# A nanobody interface on a cupin-superfamily protein

The target is a predicted enzyme of the cupin superfamily from Serpentinimonas maccroryi, and the sequence shown may be a single domain of it. The binding site is formed mainly by strands, with contributions from neighbouring loops. The binder is a 113-residue nanobody (VHH), numbered sequentially along its chain. Nothing here is measured in a laboratory: the structures and the effect of each mutation are all computed.

Target sequence: MSEHDLFRFGPLPSGEPELSRPRRDRRIAGLPLRQTWDLLDAPLQGARTFSTGLWRCEVGEWAIAFGPTEREVFTVLEGRCRIRRDDGSHVEAGPGQTIHIPPGFTGSFQVLEAVLKVYVIVE

Starting nanobody: DVQLQASGGGSVQAGGSLRLSCVASQNITSFSIMGWYRQVPGSQRERVALITRLGTAYAGSVEGRFTISRDNAKNSIYLQMNNLKPEDSAVYYCRAKNPDGYWGQGTQVTVSS

Folding the sequences together gives this model.
């Protein structure tokens, strides 16, 4: 797939995902399997990237730390999750709701019900 | 755990060239984004170059002088650094993302005038 192609994807993923689990040093709860359908990783000026795809994750929680230029917007298609701040507060999303994670964010990603999301990440 | 081993640093005079290598402990085709960063003591790491399946990109300060490449058979990425300047002196780090970010150990590049 070329970065110059017009294409449509979702709501259901197709094809083989990349599998991963949270890094051992970042796990808070569970051993959630993550499935990533990375549909586009386009290089941007200044050695940055634009990425988009679909993602599934089992119930669990892990620490996240976003880089100083890393930003994510995602929309939940199935399930329920929370992005928790270090101070204990959080933002929760279920189907149809969208979360923005800003550059430099530290906290955790918590999956309450197995999630399917569409994501866009610039970094 | 993913390990990245950077090497190829050294000392050169201004105008010289170096080639950095980064070898991954697992198949690099599993990383959607790989790249090189550099850091001068007391500063934040800054972007230098990246490579994805779709292409490459560079920081403005190195464009035209540095080239990133990937060799899947050797499980490695490289940074060819030409026409080096004293301001290129730094510790260079490789990075890979899947989707967690992993950092290599740095390799020192020193460019003397």
């Amino acid at each position: 797939m070329s970065e110059h192609d017009l294409f449509r994807f979702g709501p259901l993923p197709s094809g083989e995902p990349e599998l991963s689990r949270p890094r051992r040093d970042r796990r808070i709860a569970g051993l959630p399997l993550r499935q990533t359908w990375d549909l586009l990783d386009a290089p941007l000026q200044g050695a940055r990237t634009f990425s988009t795809g679909l993602w599934r994750c089992e119930v669990g929680e892990w620490a996240i730390a976003f880089g100083p230029t890393e930003r994510e917007v995602f929309t939940v298609l199935e399930g329920r999750c929370r992005i928790r701040r270090d101070d204990g507060s959080h933002v929760e999303a279920g189907p149809g709701q969208t979360i923005h994670i800003p550059p430099g964010f530290t906290g955790s990603f918590q999956v309450l019900e197995a999630v399917l999301k569409v994501y866009v990440i610039v970094e | 755990d993913v390990q990245l081993q950077a090497s190829g640093g050294g000392s050169v005079q201004a105008g010289g060239s170096l080639r950095l290598s980064c070898v991954a402990s697992q198949n690099i085709t599993s990383f959607s984004i790989m790249g090189w960063y550099r850091q001068v003591p007391g500063s934040q790491r800054e972007r230098v170059a990246l490579i994805t399946r779709l292409g490459t990109a560079y920081a403005g300060s190195v464009e035209g002088r540095f080239t990133i490449s990937r060799d899947n058979a050797k499980n490695s990425i490289y940074l060819q650094m030409n026409n080096l300047k004293p301001e290129d002196s730094a510790v260079y780090y490789c990075r890979a993302k899947n989707p967690d970010g992993y950092w290599g150990q740095g390799t020192q590049v020193t460019v003397s005038s």

In the starting complex, CDR2 lies along the target segment from Leu40 to Thr49. CDR3 meets target Arg23 and Arg34 as well as the acidic Glu70 and Glu123, while CDR1 contacts target Asp38, Asp41 and Thr49. Framework Arg47 of the nanobody hydrogen-bonds to target Thr69 and to the backbone of target Ala47.

All mutations are in the nanobody. Each mutant is made from, and compared with, the parent sequence, meaning the best design up to that point.

## Small residues of CDR2 and CDR3

Ala57Met — predicted call: much worse. In the parent sequence, this CDR2 alanine grazes target Pro43, Leu44 and Ala47. The mutant cannot be placed on the target with confidence, so its contacts are unknown. The position may offer too little room for a long side chain, and alanine stays.

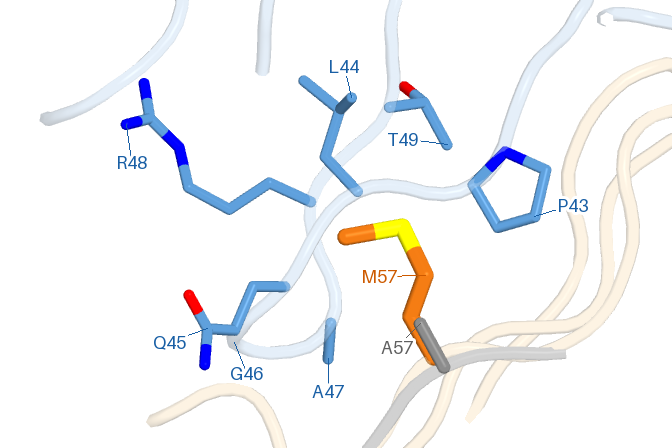
Ala57Met overlaid on the parent pose beside target residues Pro43 to Thr49, with the old side chain in gray, the new one in orange and the target in blue. Here and below, any dashes link polar atoms that lie close in one sampled model; the description keeps to bonds found in a majority of the models.

Our model suggests that Ala59Gly enhances recognition of the target. Both alanine and glycine make only marginal contact with target Gly46 and Ala47, so the contacts do not explain the gain. One possibility is that losing the methyl group helps the adjacent nanobody Tyr58 settle into its backbone hydrogen bonds with those two residues. Gly59 enters the parent sequence.

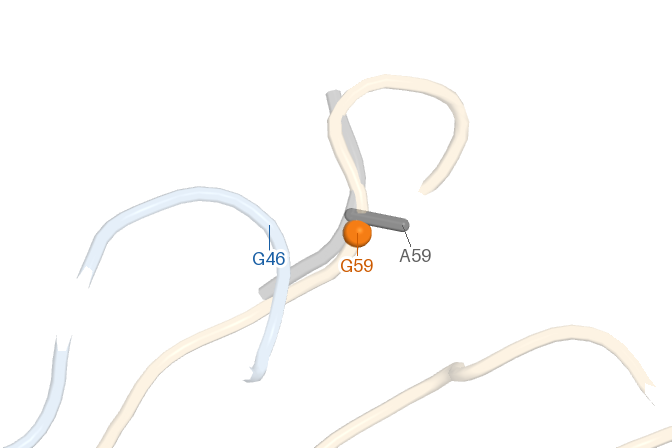
Ala59Gly beside target Gly46.

For the Gly55Ala variant, the predicted strength of binding shrinks sharply. Gly55 of CDR2 just brushes target Pro43, and adding a single methyl group leaves the complex without a reliable model. Glycine can adopt backbone angles that strain other residues, and the loop may depend on that freedom. The mutation is dropped.

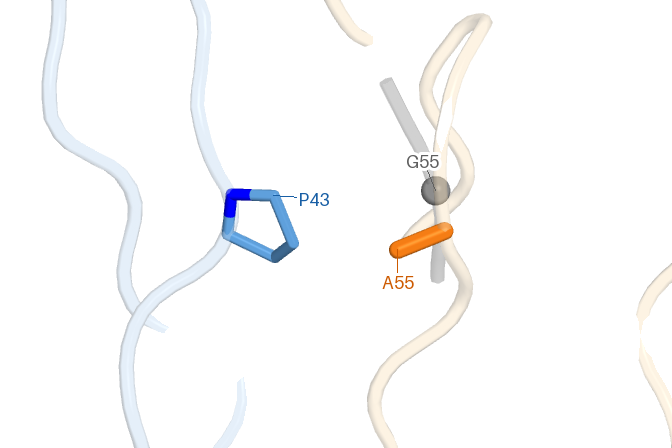
Gly55Ala beside target Pro43.

Computed annotation for Gly101Ala: strongly affinity-enhancing. This CDR3 residue hydrogen-bonds to target Arg23 through its backbone both before and after the mutation, and no new contact accounts for the effect. Alanine restricts the backbone more than glycine does, so it may hold CDR3 in a shape suited to binding. The same exchange thus has opposite predicted effects at positions 55 and 101. Ala101 joins Gly59 in the parent sequence.

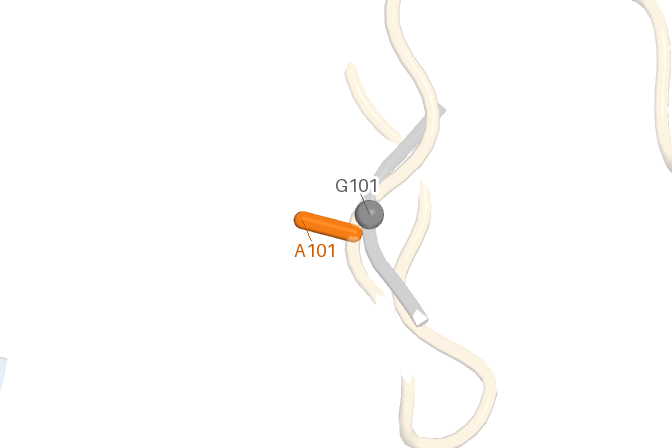
Gly101Ala, with no target residue near enough to be drawn.

## CDR2 along the target segment around Pro43

Gly59Tyr — predicted call: much worse. Glycine sits at the edge of contact with target Gly46 and Ala47, and with tyrosine in its place no dependable binding mode emerges. Together with the preference for glycine over alanine, this suggests that bulk is unwelcome here. Gly59 is retained.

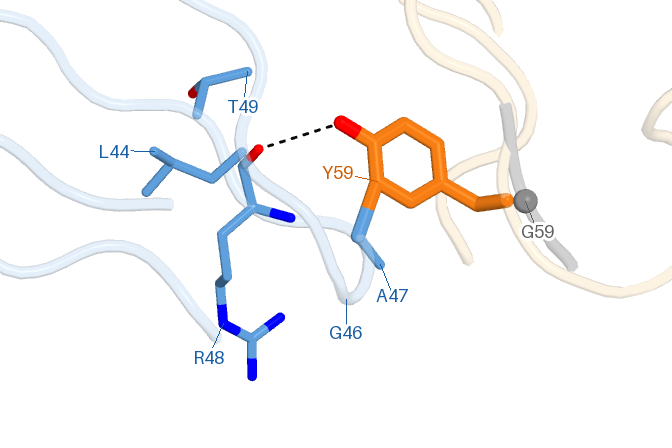
Gly59Tyr near target Leu44, Gly46, Ala47, Arg48 and Thr49.

Our model suggests that Thr56Phe severely hinders recognition of the target. The threonine has only glancing contact with target Pro43. An aromatic ring could in principle stack against a proline, but the position of this mutant on the target is too uncertain to show any such contact. The ring may crowd the interface or distort CDR2, and threonine stays.

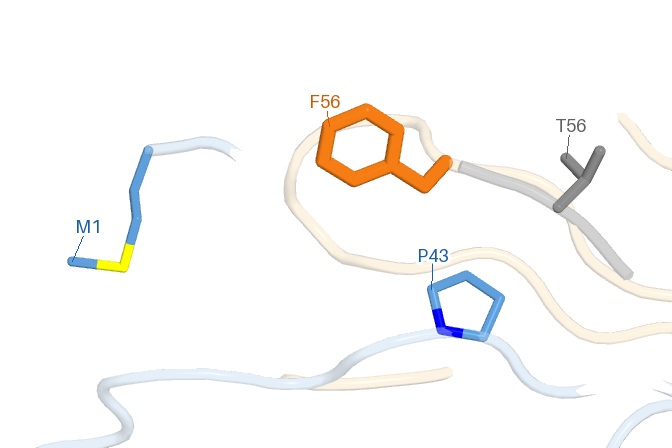
Thr56Phe overlaid on the parent pose, with target Met1 and Pro43.

For the Ala57Asn variant, the expected strength of binding falls steeply. In the current parent, Ala57 rests against target Pro43. Asparagine instead contacts target Leu44 and Gln45 and hydrogen-bonds to the backbone of Gly46 and Ala47, but the new bonds bring no net benefit. Since both methionine and asparagine fare poorly, the likely requirement is a small side chain that lets CDR2 lie close to Pro43. Ala57 is kept.

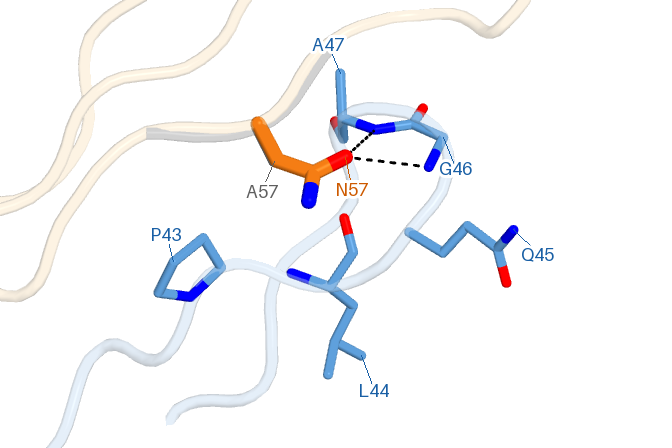
Ala57Asn beside target Pro43, Leu44, Gln45, Gly46 and Ala47.

Computed annotation for Arg53Tyr: strongly affinity-reducing. The CDR2 arginine is only just in contact with target Asp38. Tyrosine lies against target Asp41 and hydrogen-bonds to the backbone of Leu39 and Asp41, while nanobody Leu54 loses its contact with target Glu3. Removing a positive charge near two aspartates may cost more than these bonds return, and the displaced leucine contact may add to the loss. The parent sequence keeps Arg53.

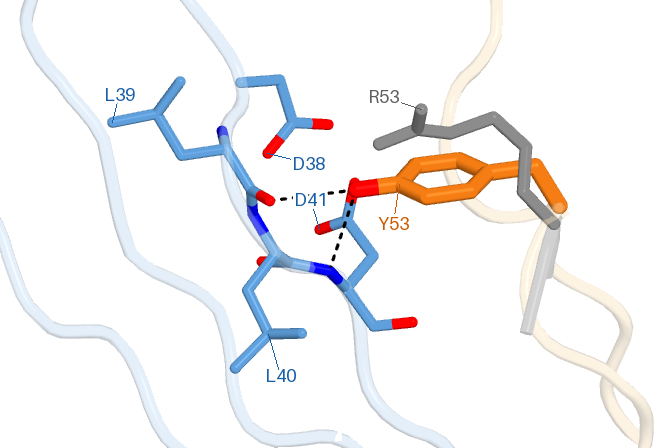
Arg53Tyr beside target Asp38, Leu39, Leu40 and Asp41.

## The target surfaces at Arg34 and from Asp41 to Thr49

Pro99Asp — predicted call: better. The CDR3 proline makes only a packing contact with target Arg34. Aspartate preserves that contact, adds a salt bridge to the same arginine and accepts a hydrogen bond from target Trp55. Nanobody Asp1 no longer rests against target Arg23, but the gain appears to outweigh this. A carboxylate suits a spot that presents both a positive charge and an indole NH, and Asp99 is carried forward.

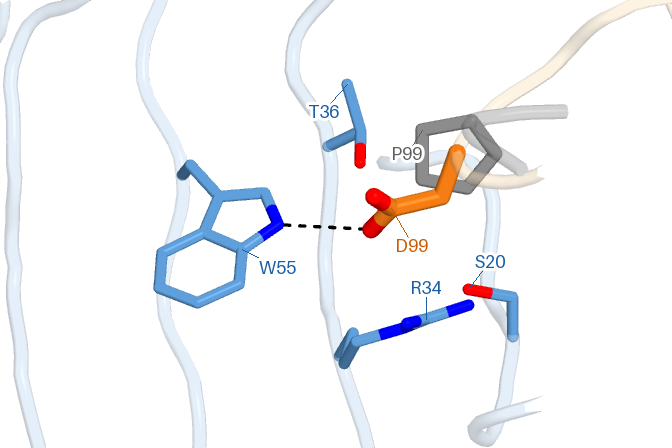
Pro99Asp with target Ser20, Arg34, Thr36 and Trp55.

Our model suggests that Leu50Arg greatly hinders recognition of the target. Leu50 of CDR2 nestles among target Pro43, Ala47, Arg48 and Thr49, and the arginine mutant yields no trustworthy complex. A long, charged side chain is probably a poor fit for this largely nonpolar contact, especially with target Arg48 nearby. Leucine stays.

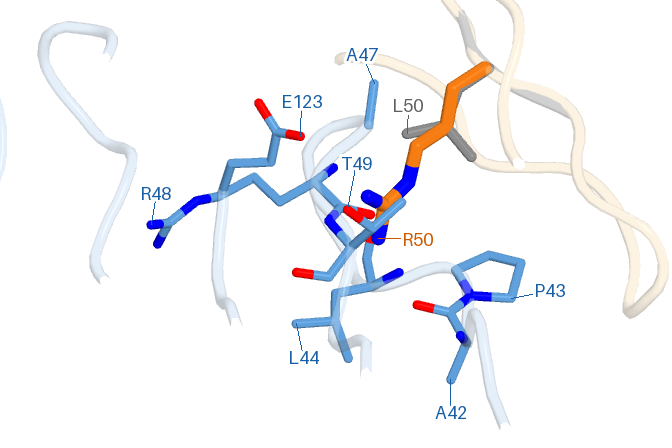
Leu50Arg overlaid on the parent pose, with target Ala42, Pro43, Leu44, Ala47, Arg48, Thr49 and Glu123.

For the Gly59Tyr variant, now made in the parent carrying Asp99, the predicted strength of binding again shrinks sharply. This time the contacts can be read. Where glycine skims target Gly46 and Ala47, tyrosine skims Pro43, Leu44, Ala47 and Arg48 without packing firmly against any of them.

The rest of the interface shifts as well. Nanobody Ile33 loses target Asp41, and nanobody Leu50 loses target Ala47. In exchange, nanobody Arg53 forms a salt bridge with target Asp41, nanobody Leu54 leans on the same aspartate, and nanobody Asp1 hydrogen-bonds to the backbone of target Arg24. Nanobody Arg47 also moves away from the like charge of target Arg48. The ring seems to push the nanobody into a poorer overall fit, and Gly59 remains.

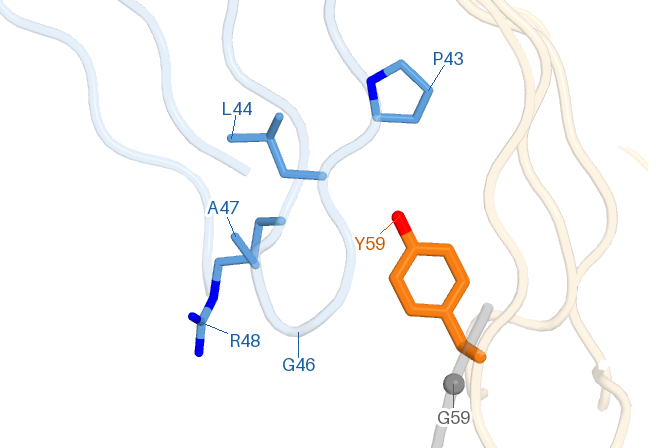
Gly59Tyr near target Pro43, Leu44, Gly46, Ala47 and Arg48.

Computed annotation for Asp99Ile: strongly affinity-reducing. Isoleucine lies against target Thr36 and Trp55, but it can form neither the salt bridge to Arg34 nor the hydrogen bond to Trp55. Nanobody Asp100 also loses its hydrogen bond to the backbone of target Arg23, and a salt bridge gained between nanobody Lys97 and target Glu70 does not compensate. Aspartate outperforms both proline and isoleucine, which suggests that this position rewards charge and hydrogen bonding more than nonpolar contact. Asp99 is retained.

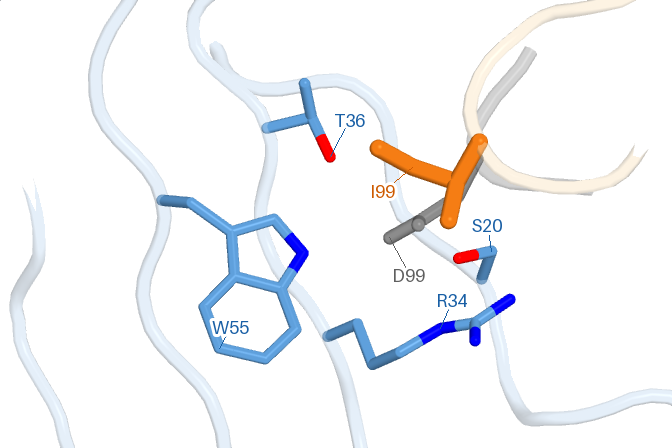
Asp99Ile with target Ser20, Arg34, Thr36 and Trp55.

Leu50Ile — predicted call: no appreciable difference. Isoleucine keeps the contacts with target Pro43, Ala47 and Thr49 but gives up Arg48, and nanobody Arg47 loses its hydrogen bond to the backbone of target Ala47. Set against the arginine mutant, this suggests that a medium-sized aliphatic side chain matters more than its exact branching. With no gain, the parent sequence keeps Leu50.

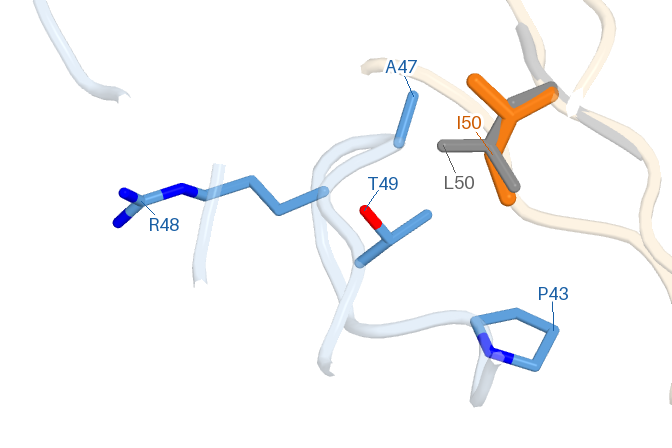
Leu50Ile with target Pro43, Ala47, Arg48 and Thr49.

Our model suggests that Gly55Asn strongly hinders recognition of the target. Asparagine makes fuller contact with target Pro43 than glycine does and hydrogen-bonds to the backbone of Asp41, while nanobody Asp99 gains packing against target Trp55. However, nanobody Ser32 loses its hydrogen bond to target Asp38, and nanobody Ile33 and Leu50 separate from target Asp41 and Pro43, respectively. Asparagine often tolerates glycine-like backbone angles, so its poor showing alongside alanine suggests that lack of space may matter as well. Gly55 stays.

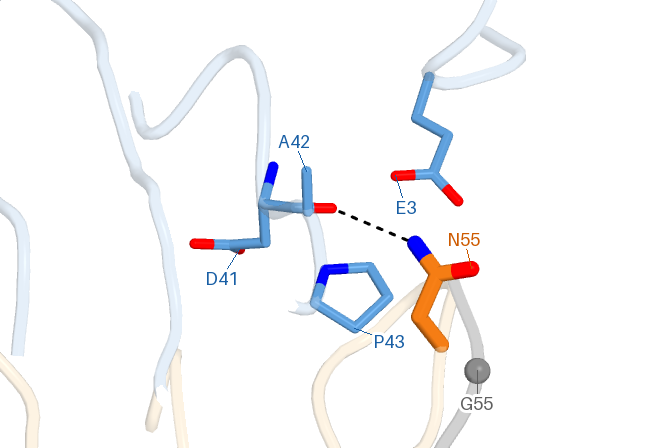
Gly55Asn with target Glu3, Asp41, Ala42 and Pro43.

## CDR3 and CDR1 opposite acidic target residues

For the Arg95Lys variant, the modelled strength of binding persists at about the same level. Lysine reproduces the salt bridge that the CDR3 arginine makes with target Glu123. Nearby, nanobody Lys97 trades its packing against Glu123 for a salt bridge with target Glu70. Either positive side chain appears adequate, and Arg95 is left in place.

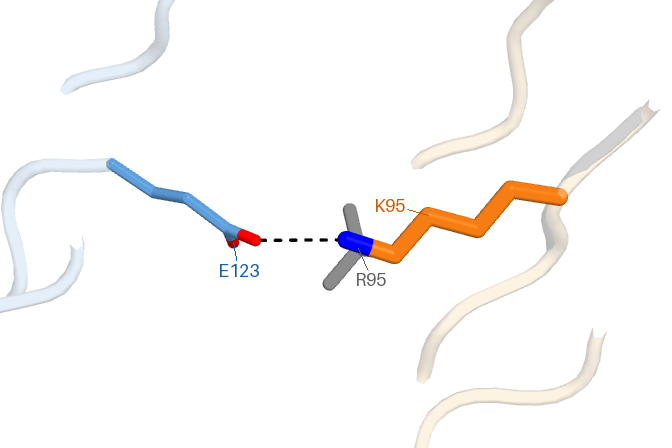
Arg95Lys opposite target Glu123.

Computed annotation for Ser32Pro: approximately affinity-neutral. The CDR1 serine hydrogen-bonds to target Asp38, whereas proline simply rests against it. Elsewhere, nanobody Arg47 takes over from nanobody Lys97 in packing against target Glu123. The serine hydrogen bond therefore seems replaceable, perhaps because the close contact or rigidity of proline offsets its loss. The mutation is not adopted.

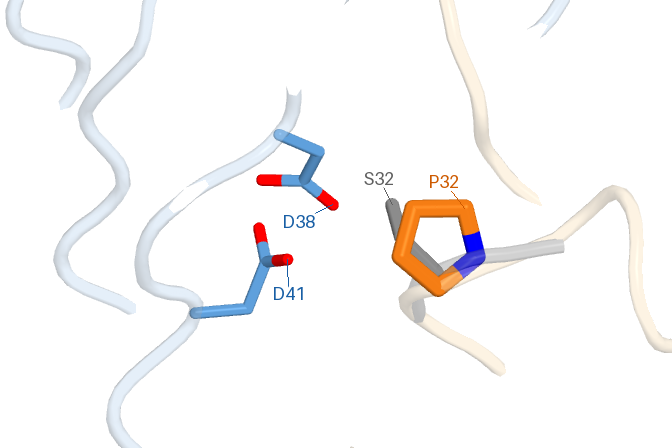
Ser32Pro with target Asp38 and Asp41.

Ser30Lys — predicted call: essentially no difference. Serine in this CDR1 position scarcely reaches target Glu18, while lysine lies along it and forms a salt bridge. An ion pair at the rim of an interface competes with water and restrains a flexible side chain, which may explain why it adds so little. Ser30 is kept.

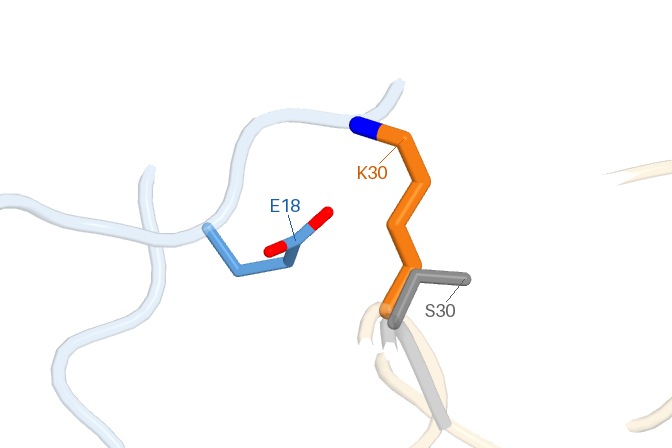
Ser30Lys opposite target Glu18.

## The resulting complex

The best design overall carries Ala59Gly, Pro99Asp and Gly101Ala. It is predicted to bind much better than the starting nanobody, and its interface is modelled with confidence.

Final nanobody: DVQLQASGGGSVQAGGSLRLSCVASQNITSFSIMGWYRQVPGSQRERVALITRLGTAYGGSVEGRFTISRDNAKNSIYLQMNNLKPEDSAVYYCRAKNDDAYWGQGTQVTVSS

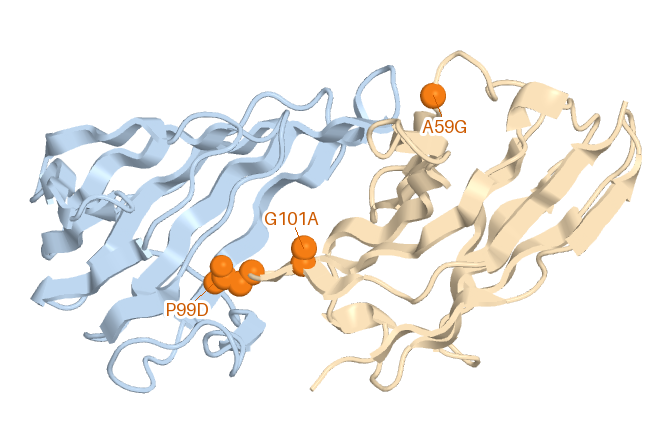
The whole final complex, with the target in pale blue, the nanobody in pale orange and the side chains that differ from the start as orange spheres.

## What the predictions favor at this site

Opposite the target's arginines, the predictions favor an acidic CDR3. Nanobody Asp99 pairs with target Arg34 and Trp55, and nanobody Asp100 forms salt bridges with target Arg26 and Arg34. Alanine is clearly preferred to glycine at position 101, which joins nanobody Asp100 and Tyr102 in contacting target Arg23. Target Glu123 is met by positive charges at nanobody positions 95 and 97, with arginine or lysine serving at 95.

Along target Asp41 to Thr49, the predictions favor a compact CDR2, with glycine at 55 and 59, alanine at 57, threonine over phenylalanine at 56, and leucine or isoleucine at 50. Arginine is preferred to tyrosine at 53, near the target's aspartates. Nanobody Ile33, Arg47, Thr52, Leu54 and Tyr58 also carry this side of the interface, although alternatives to them are untested. CDR1 positions 30 and 32 tolerate the mutations tried without benefiting from them.

The predictions disfavor added bulk at nanobody positions 55 to 57 and 59, even when it brings new hydrogen bonds, as well as arginine at 50 and a nonpolar replacement for Asp99. A new contact is worth having only if the surrounding interface keeps its fit.